The target is a TRASH transcription regulator C-terminal archaeal domain-containing protein from Planctomycetota, possibly just one domain of it.

Target sequence: MPPQAVAQQQTMTHQPAVASSGGVINHKLCPVMGEPLGSMGDPVPVTVGGETLFVCCRGCVKKVKADPAKYFAIARNE

Starting nanobody, numbered sequentially along the chain: QVQLQESGGGLVQAGGSLRLSCAASGITLSTNNMAWYRQTPGKQRERIAIILTSGRTYYVDSVKGRFTISRDDAKNTMYLQMNSLIPEDTAVYYCNLKMKGYDDVDDFWGRGTQVTVSS

A model of the two together, with the target as the first chain:
């Protein structure tokens, strides 16, 4: 039996999930419309769960927030 | 009213080719951005190719050089030419049209067509 340390499992670094130290995803196309960012005005940032992507217009913000997993995946796999 | 109907899917051997078609009715495709997506069970639907109203095209790396998106405005039809197919291309392929409204974006989807690439 592994003798698990009594109380002093102070492994503060024991984290099952990669800490979400969110960042700005580097991408050039709107993940919703496919338009080059900047072609329809200033890109609009959308932050979900500590990560940020950009969309080409405000109408795309709702789409990202309704299905973040889909659009963040599209932005990463551009 | 708006309908998208895919065709051209099926079974093909690795190295082979298929051409998918997406016929649109109730809307003009050349004035809207359109895309092909694909999905395997348990994964998010992946946008693999897009054609903008300008005619510019973009592809994800996994299909670049092998797949070509195009459209025929006279037939109101979009195509995906798929060459050098590999088993990893096996998926349901969906046609998508993105209509920009005043303050939103509407997606229209076809039913999907199965592509199966056997080794």
């Amino acid at each position: 039996m592994p003798p698990q340390a009594v109380a002093q499992q102070q492994t503060m670094t024991h984290q099952p999930a990669v800490a979400s130290s969110g960042g700005v995803i580097n991408h050039k196309l709107c993940p919703v419309m496919g338009e080059p960012l900047g072609s329809m005005g200033d890109p609009v940032p959308v932050t979900v769960g500590g990560e940020t992507l950009f969309v080409c217009c405000r109408g795309c913000v709702k789409k990202v927030k309704a299905d973040p997993a889909k659009y963040f995946a599209i932005a990463r796999n551009e | 009213q708006v309908q998208l109907q895919e065709s051209g899917g099926g079974l093909v051997q690795a190295g082979g080719s298929l051409r998918l078609s997406c016929a649109a009715s109730g809307i003009t495709l050349s004035t809207n951005n359109m895309a092909w997506y694909r999905q395997t069970p348990g994964k998010q639907r992946e946008r693999i190719a897009i054609i903008l109203t300008s005619g510019r095209t973009y592809y994800v790396d996994s299909v670049k050089g092998r797949f070509t998106i195009s459209r025929d405005d006279a037939k109101n039809t979009m195509y995906l030419q798929m060459n050098s197919l590999i088993p990893e291309d096996t998926a349901v392929y969906y046609c998508n049209l993105k209509m920009k409204g005043y303050d939103d974006v509407d997606d229209f989807w076809g039913r999907g067509t199965q592509v199966t690439v056997s080794s």

All structures and binding effects here come from computation, not measurement.

Against the starting design, our first incumbent, L52H + Y58I + V105T likely loses on binding, by a wide margin. In the incumbent, L52 and Y58 of CDR2 rest against a target loop, the first at G34 and E35, the second at L29. V105 of CDR3 covers the target's V32 and M33. The variant cannot be placed reliably on the target, so we can only suspect that added polarity and a lost ring weaken this packing.

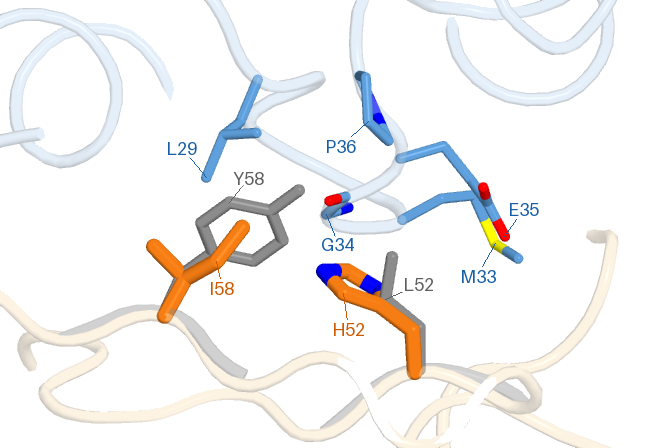
L52H + Y58I, overlaid on the earlier pose near target L29, G34 and E35, with old side chains gray, new ones orange and target residues blue. Only one of the repeated predictions is pictured each time, with dashes for its possible hydrogen bonds; the description keeps to bonds found in a majority of the models.

I'd call M99R + D107E, both in CDR3, a predicted winner for binding the target. D107 forms a salt bridge with the target's K63, whereas E107 pairs with K70 and hydrogen bonds to Y71. Glutamate is one methylene longer, which plausibly helps it reach these helical residues. Position 99 has no persistent contact either way, though we cannot exclude a contribution from it. This variant becomes the incumbent.

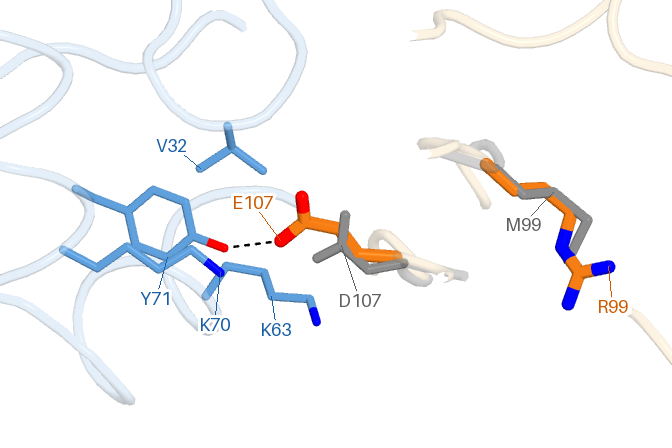
D107E + M99R, with target V32, K63, K70 and Y71.

For K98I + G101T, again in CDR3, predicted binding is higher. K98 lies against the target's V32 and M33 and hydrogen bonds to the V32 backbone. I98 keeps only the M33 contact, but may spare the cost of burying a charge beside nonpolar residues. Position 101 stays off the target.

Other contacts shift too. The binder's Y37, Q44 and L52 gain contacts with the target's K70, A69 and G34, respectively, while its R47, I50 and V60 give some up. We carry both mutations forward.

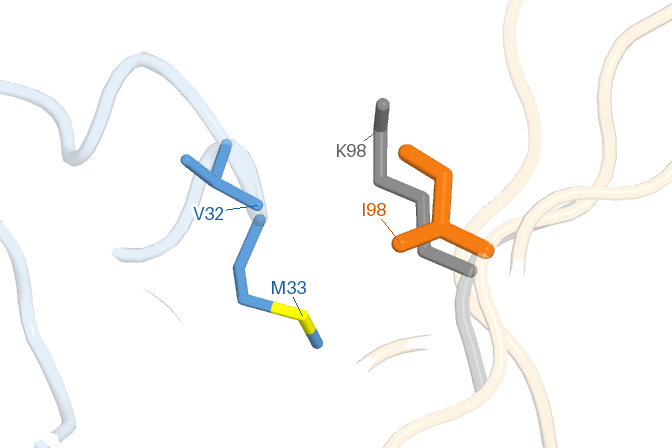
K98I, with target V32 and M33.

If we introduce I50M + K100M + D104Y, we expect much looser binding. In CDR2, M50 settles against the target's M33 and G34, which I50 only grazes. The losses are in CDR3. K100 stretches across the target's M33, M40 and C57, and methionine drops the M40 contact. Tyrosine cannot replace the salt bridge from D104 to the target's K62. These losses seem to outweigh the extra packing.

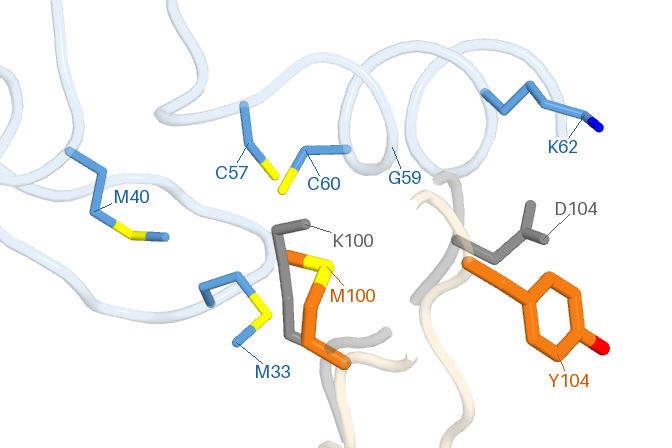
K100M + D104Y, with target M33, M40, C57 and K62.

Against the incumbent, N33G + K100R + D104E likely loses heavily on binding. N33 in CDR1 hydrogen bonds to the target's E35 and M33 backbone, and glycine has no side chain to do so. R100 retains only the target's M40, and E104 does not hold the bridge to K62. The binder's V105 and E107 also lose packing. Conserving charge does not guarantee conserving contacts.

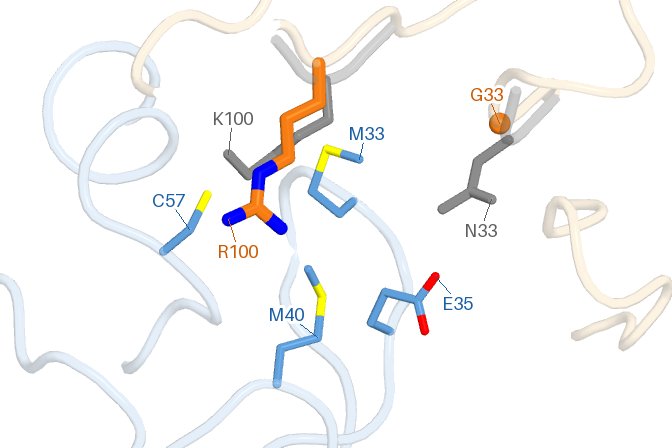
K100R + N33G, with target M33, E35, M40 and C57.

I'd call I98V + D103E a predicted loser for binding. V98 still meets the target's M33, with one carbon fewer to offer. In CDR3, D103 has a backbone hydrogen bond to the target's K62, whereas E103 merely brushes G59. The binder's R47 gains contacts with the target's C30 and P31, but the gains that came with K98I + G101T are undone, suggesting a small change in seating.

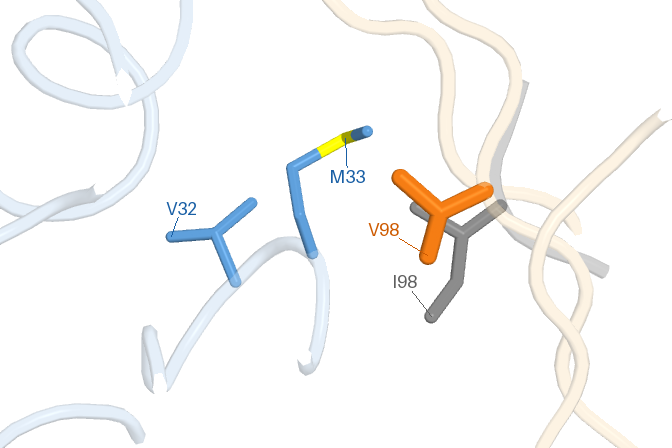
I98V, with target V32 and M33.

For L29I + S54G, predicted binding is about steady. These are the binder's L29 in CDR1 and S54 in CDR2. Neither position holds a lasting contact before or after, which fits the tie. The incumbent stays.

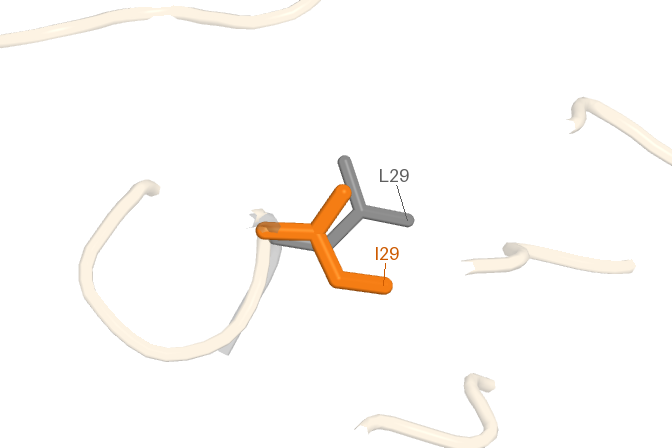
L29I, with no target residue near enough to draw.

If we introduce L29I + S54G + T57A, we expect tighter binding. Only T57A, in CDR2, separates this from the previous variant, so it appears to make the difference, at least alongside the other two. None of these positions engages the target steadily, before or after, so contacts do not explain the gain. All three mutations enter the incumbent.

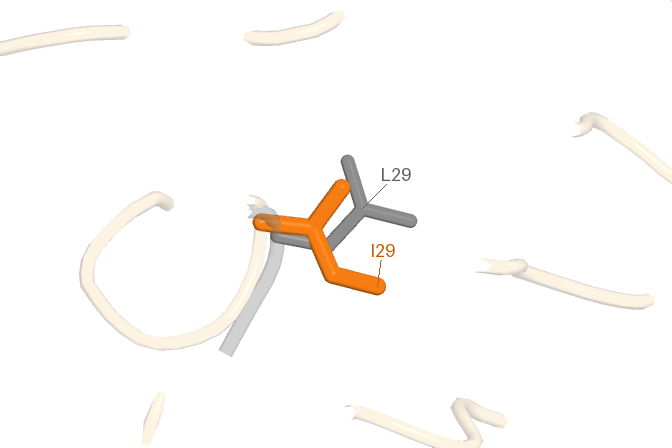
L29I in the three-mutation variant, with no target residue close enough to show.

Against this incumbent, N33M + I98A + K100Y likely loses badly on binding. The mutations remove N33's hydrogen-bonding amide, shorten the side chain that meets the target's M33, and put a rigid ring where K100 spans M33, M40 and C57. No dependable pose emerges. Disturbing so much around one target methionine is a plausible cause, but we cannot divide the blame.

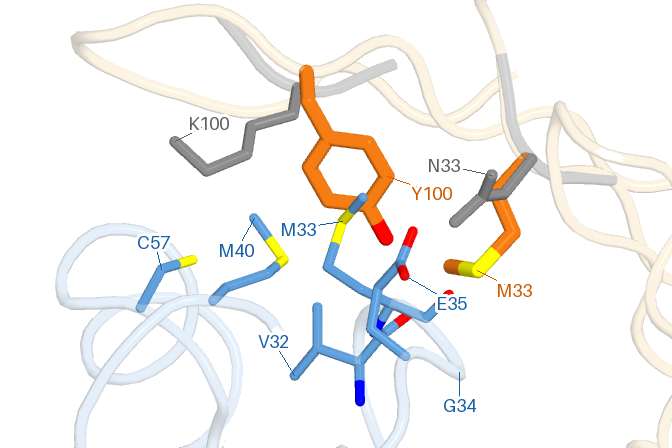
K100Y + N33M, superimposed on the earlier pose near target M33, E35, M40 and C57.

I'd call L52T + I98M a heavy loser for predicted binding. The shorter, polar T52 only skims the target's G34 and E35, where leucine sits snugly. M98 keeps the target's M33, but the binder's K100 loses it, and Q44 loses its bond to the A69 backbone. New contacts from the binder's N33, R47 and I50 apparently do not compensate.

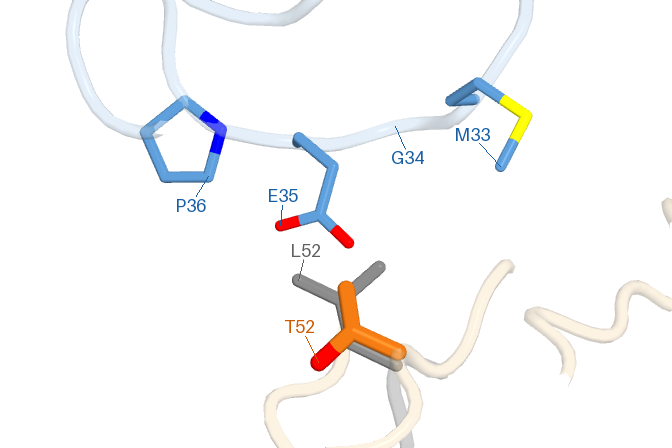
L52T, with target M33, G34, E35 and P36.

For I98L + D104E, computed binding is roughly unchanged. Leucine, isoleucine's isomer, still lies against the target's M33, and the binder's R47 adds a hydrogen bond to the V32 backbone. E104 keeps the salt bridge to the target's K62 this time, so its failure alongside N33G and K100R probably depended on context. We keep the incumbent.

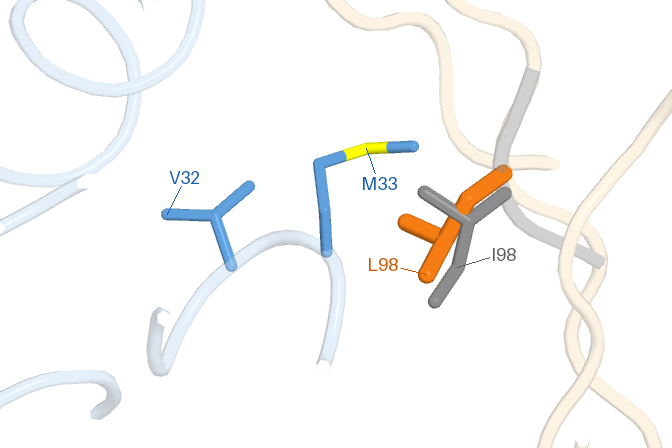
I98L, with target V32 and M33.

If we introduce L52I + Y58Q, we expect looser binding. I52 still meets the target's G34 and E35, and Q58 still meets its L29, though without an aromatic face. The visible losses are in the framework, where Q44 and E46 let go of hydrogen bonds to the target's A69 backbone and N77. A changed fit at CDR2 may tilt the whole binder slightly.

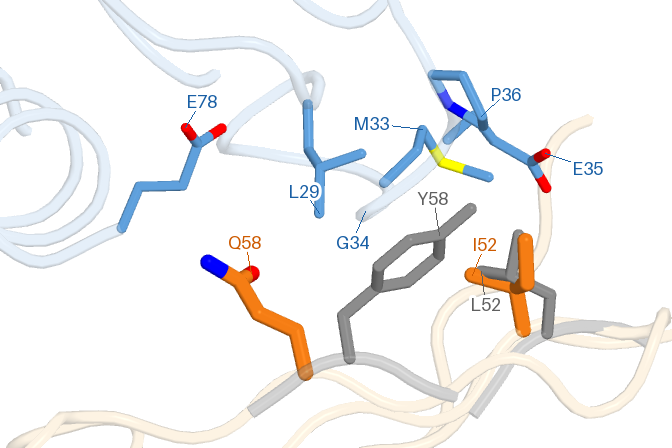
L52I + Y58Q, with target L29, G34 and E35.

Against the incumbent, K100I + D104T likely loses a great deal of binding. I100 reaches the target's M33 but neither M40 nor C57, and the uncharged T104 leaves K62 without its salt bridge. The binder's V105 also slips off the target's V32. Lysine's long, flexible chain seems to fit this surface in a way that hydrophobicity alone does not reproduce.

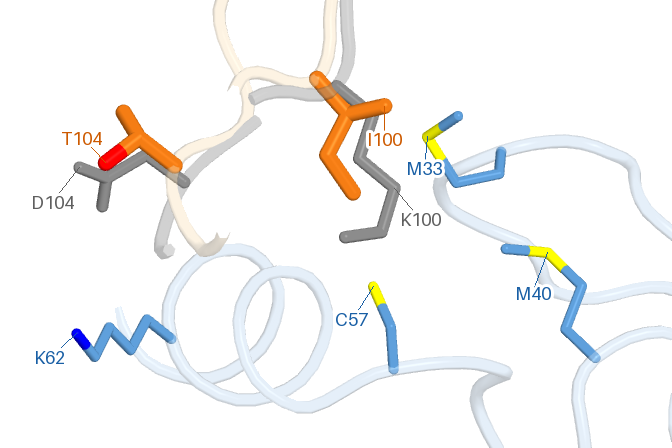
K100I + D104T, with target M33, M40, C57 and K62.

I'd call L52H + Y58I + D103Y a predicted loser by a large margin. H52 gains a hydrogen bond to the target's G34 backbone but gives up the E35 contact. I58 still touches the target's L29, and position 103 is marginal before and after. This CDR2 pair has now fared poorly with different third mutations, which casts suspicion on the pair. An added hydrogen bond need not mean a better interface.

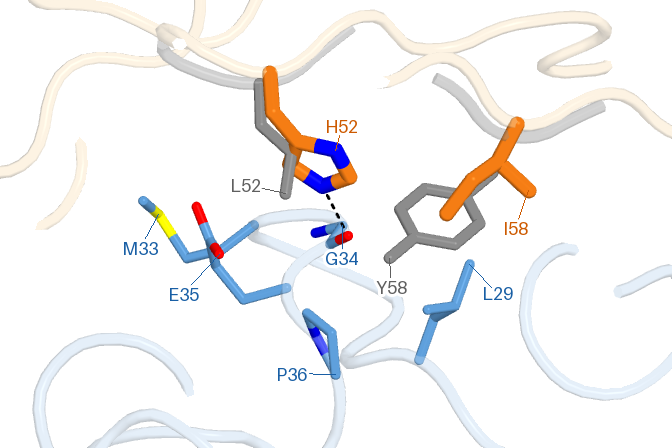
L52H + Y58I, with target L29, G34 and E35.

For L52I + I98M, predicted binding is much lower. I52 holds the target's E35 but loses G34. M98 stays against the target's M33, and the binder's N33 gains packing there. The drop is greater than with L52I + Y58Q, so methionine may be a poor fit at 98, although the contacts do not show why.

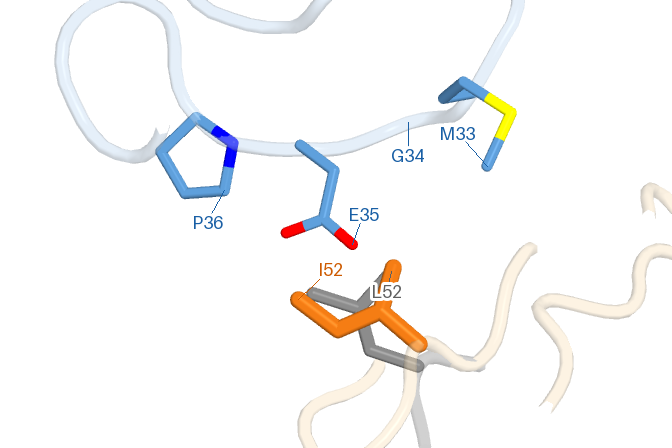
L52I, with the old binder overlaid on the new pose beside target G34 and E35.

If we introduce L52I + Y58W, we expect looser binding. I52 keeps the target's G34 and E35, and the larger W58 reaches P36 as well as L29. Contacts alone do not account for the loss. Every variant that replaces L52 does worse, which suggests that leucine's shape matters, though it is never changed alone.

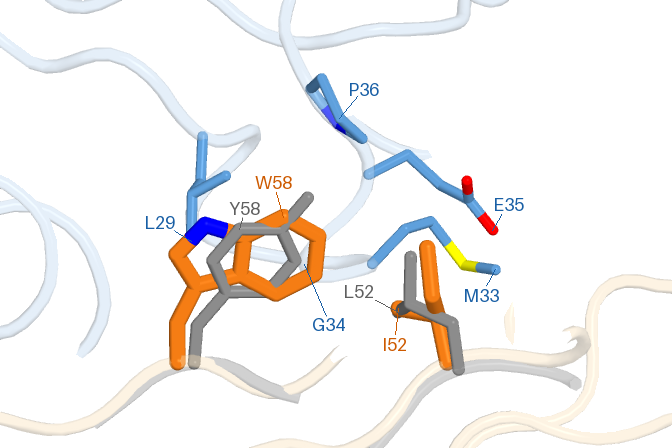
L52I + Y58W, with target L29, G34, E35 and P36.

The best design overall is the incumbent established by L29I + S54G + T57A, which also carries M99R + D107E and K98I + G101T. It is predicted to bind far better than the start, with a confidently modelled interface.

Final sequence: QVQLQESGGGLVQAGGSLRLSCAASGITISTNNMAWYRQTPGKQRERIAIILTGGRAYYVDSVKGRFTISRDDAKNTMYLQMNSLIPEDTAVYYCNLIRKTYDDVDEFWGRGTQVTVSS

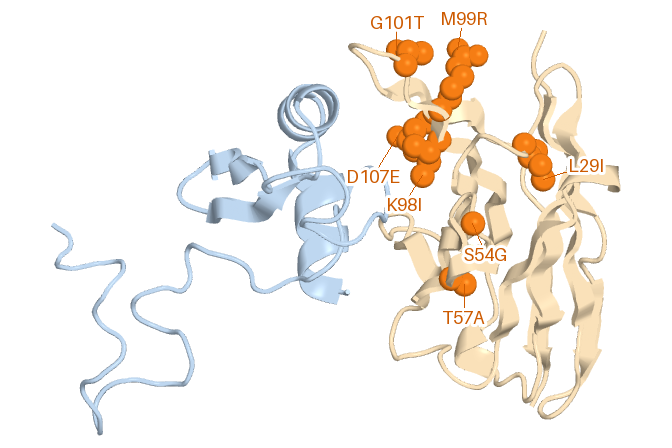
The final complex, with the target pale blue, the binder pale orange and side chains that differ from the start as orange spheres.

The predictions favor a binder that wraps the target's loop around M33. That means a mid-sized aliphatic residue at binder position 98, isoleucine or perhaps leucine, with V105 beside the target's V32 and M33 and K100 extending across M33, M40 and C57. The binder's N33 supplies hydrogen bonds to the target's M33 backbone and E35. In CDR2, the predictions favor leucine at 52 against the target's G34 and E35, tyrosine at 58 against its L29, and, for no visible reason, alanine at 57.

The target's helical lysines call for acids: aspartate or possibly glutamate at binder position 104 for K62, and glutamate at 107 for K63, K70 and nearby Y71. The framework takes part too, with Y37 against the target's K70 and Q44, E46 and R47 hydrogen bonding to its A69, N77 and P31, respectively.

The predictions disfavor variants that replace N33, L52, Y58 or K100, remove the charge at 104, or put a smaller residue or methionine at 98. Because these mutations come in combinations, treat each as a warning about a position rather than a verdict on a single substitution.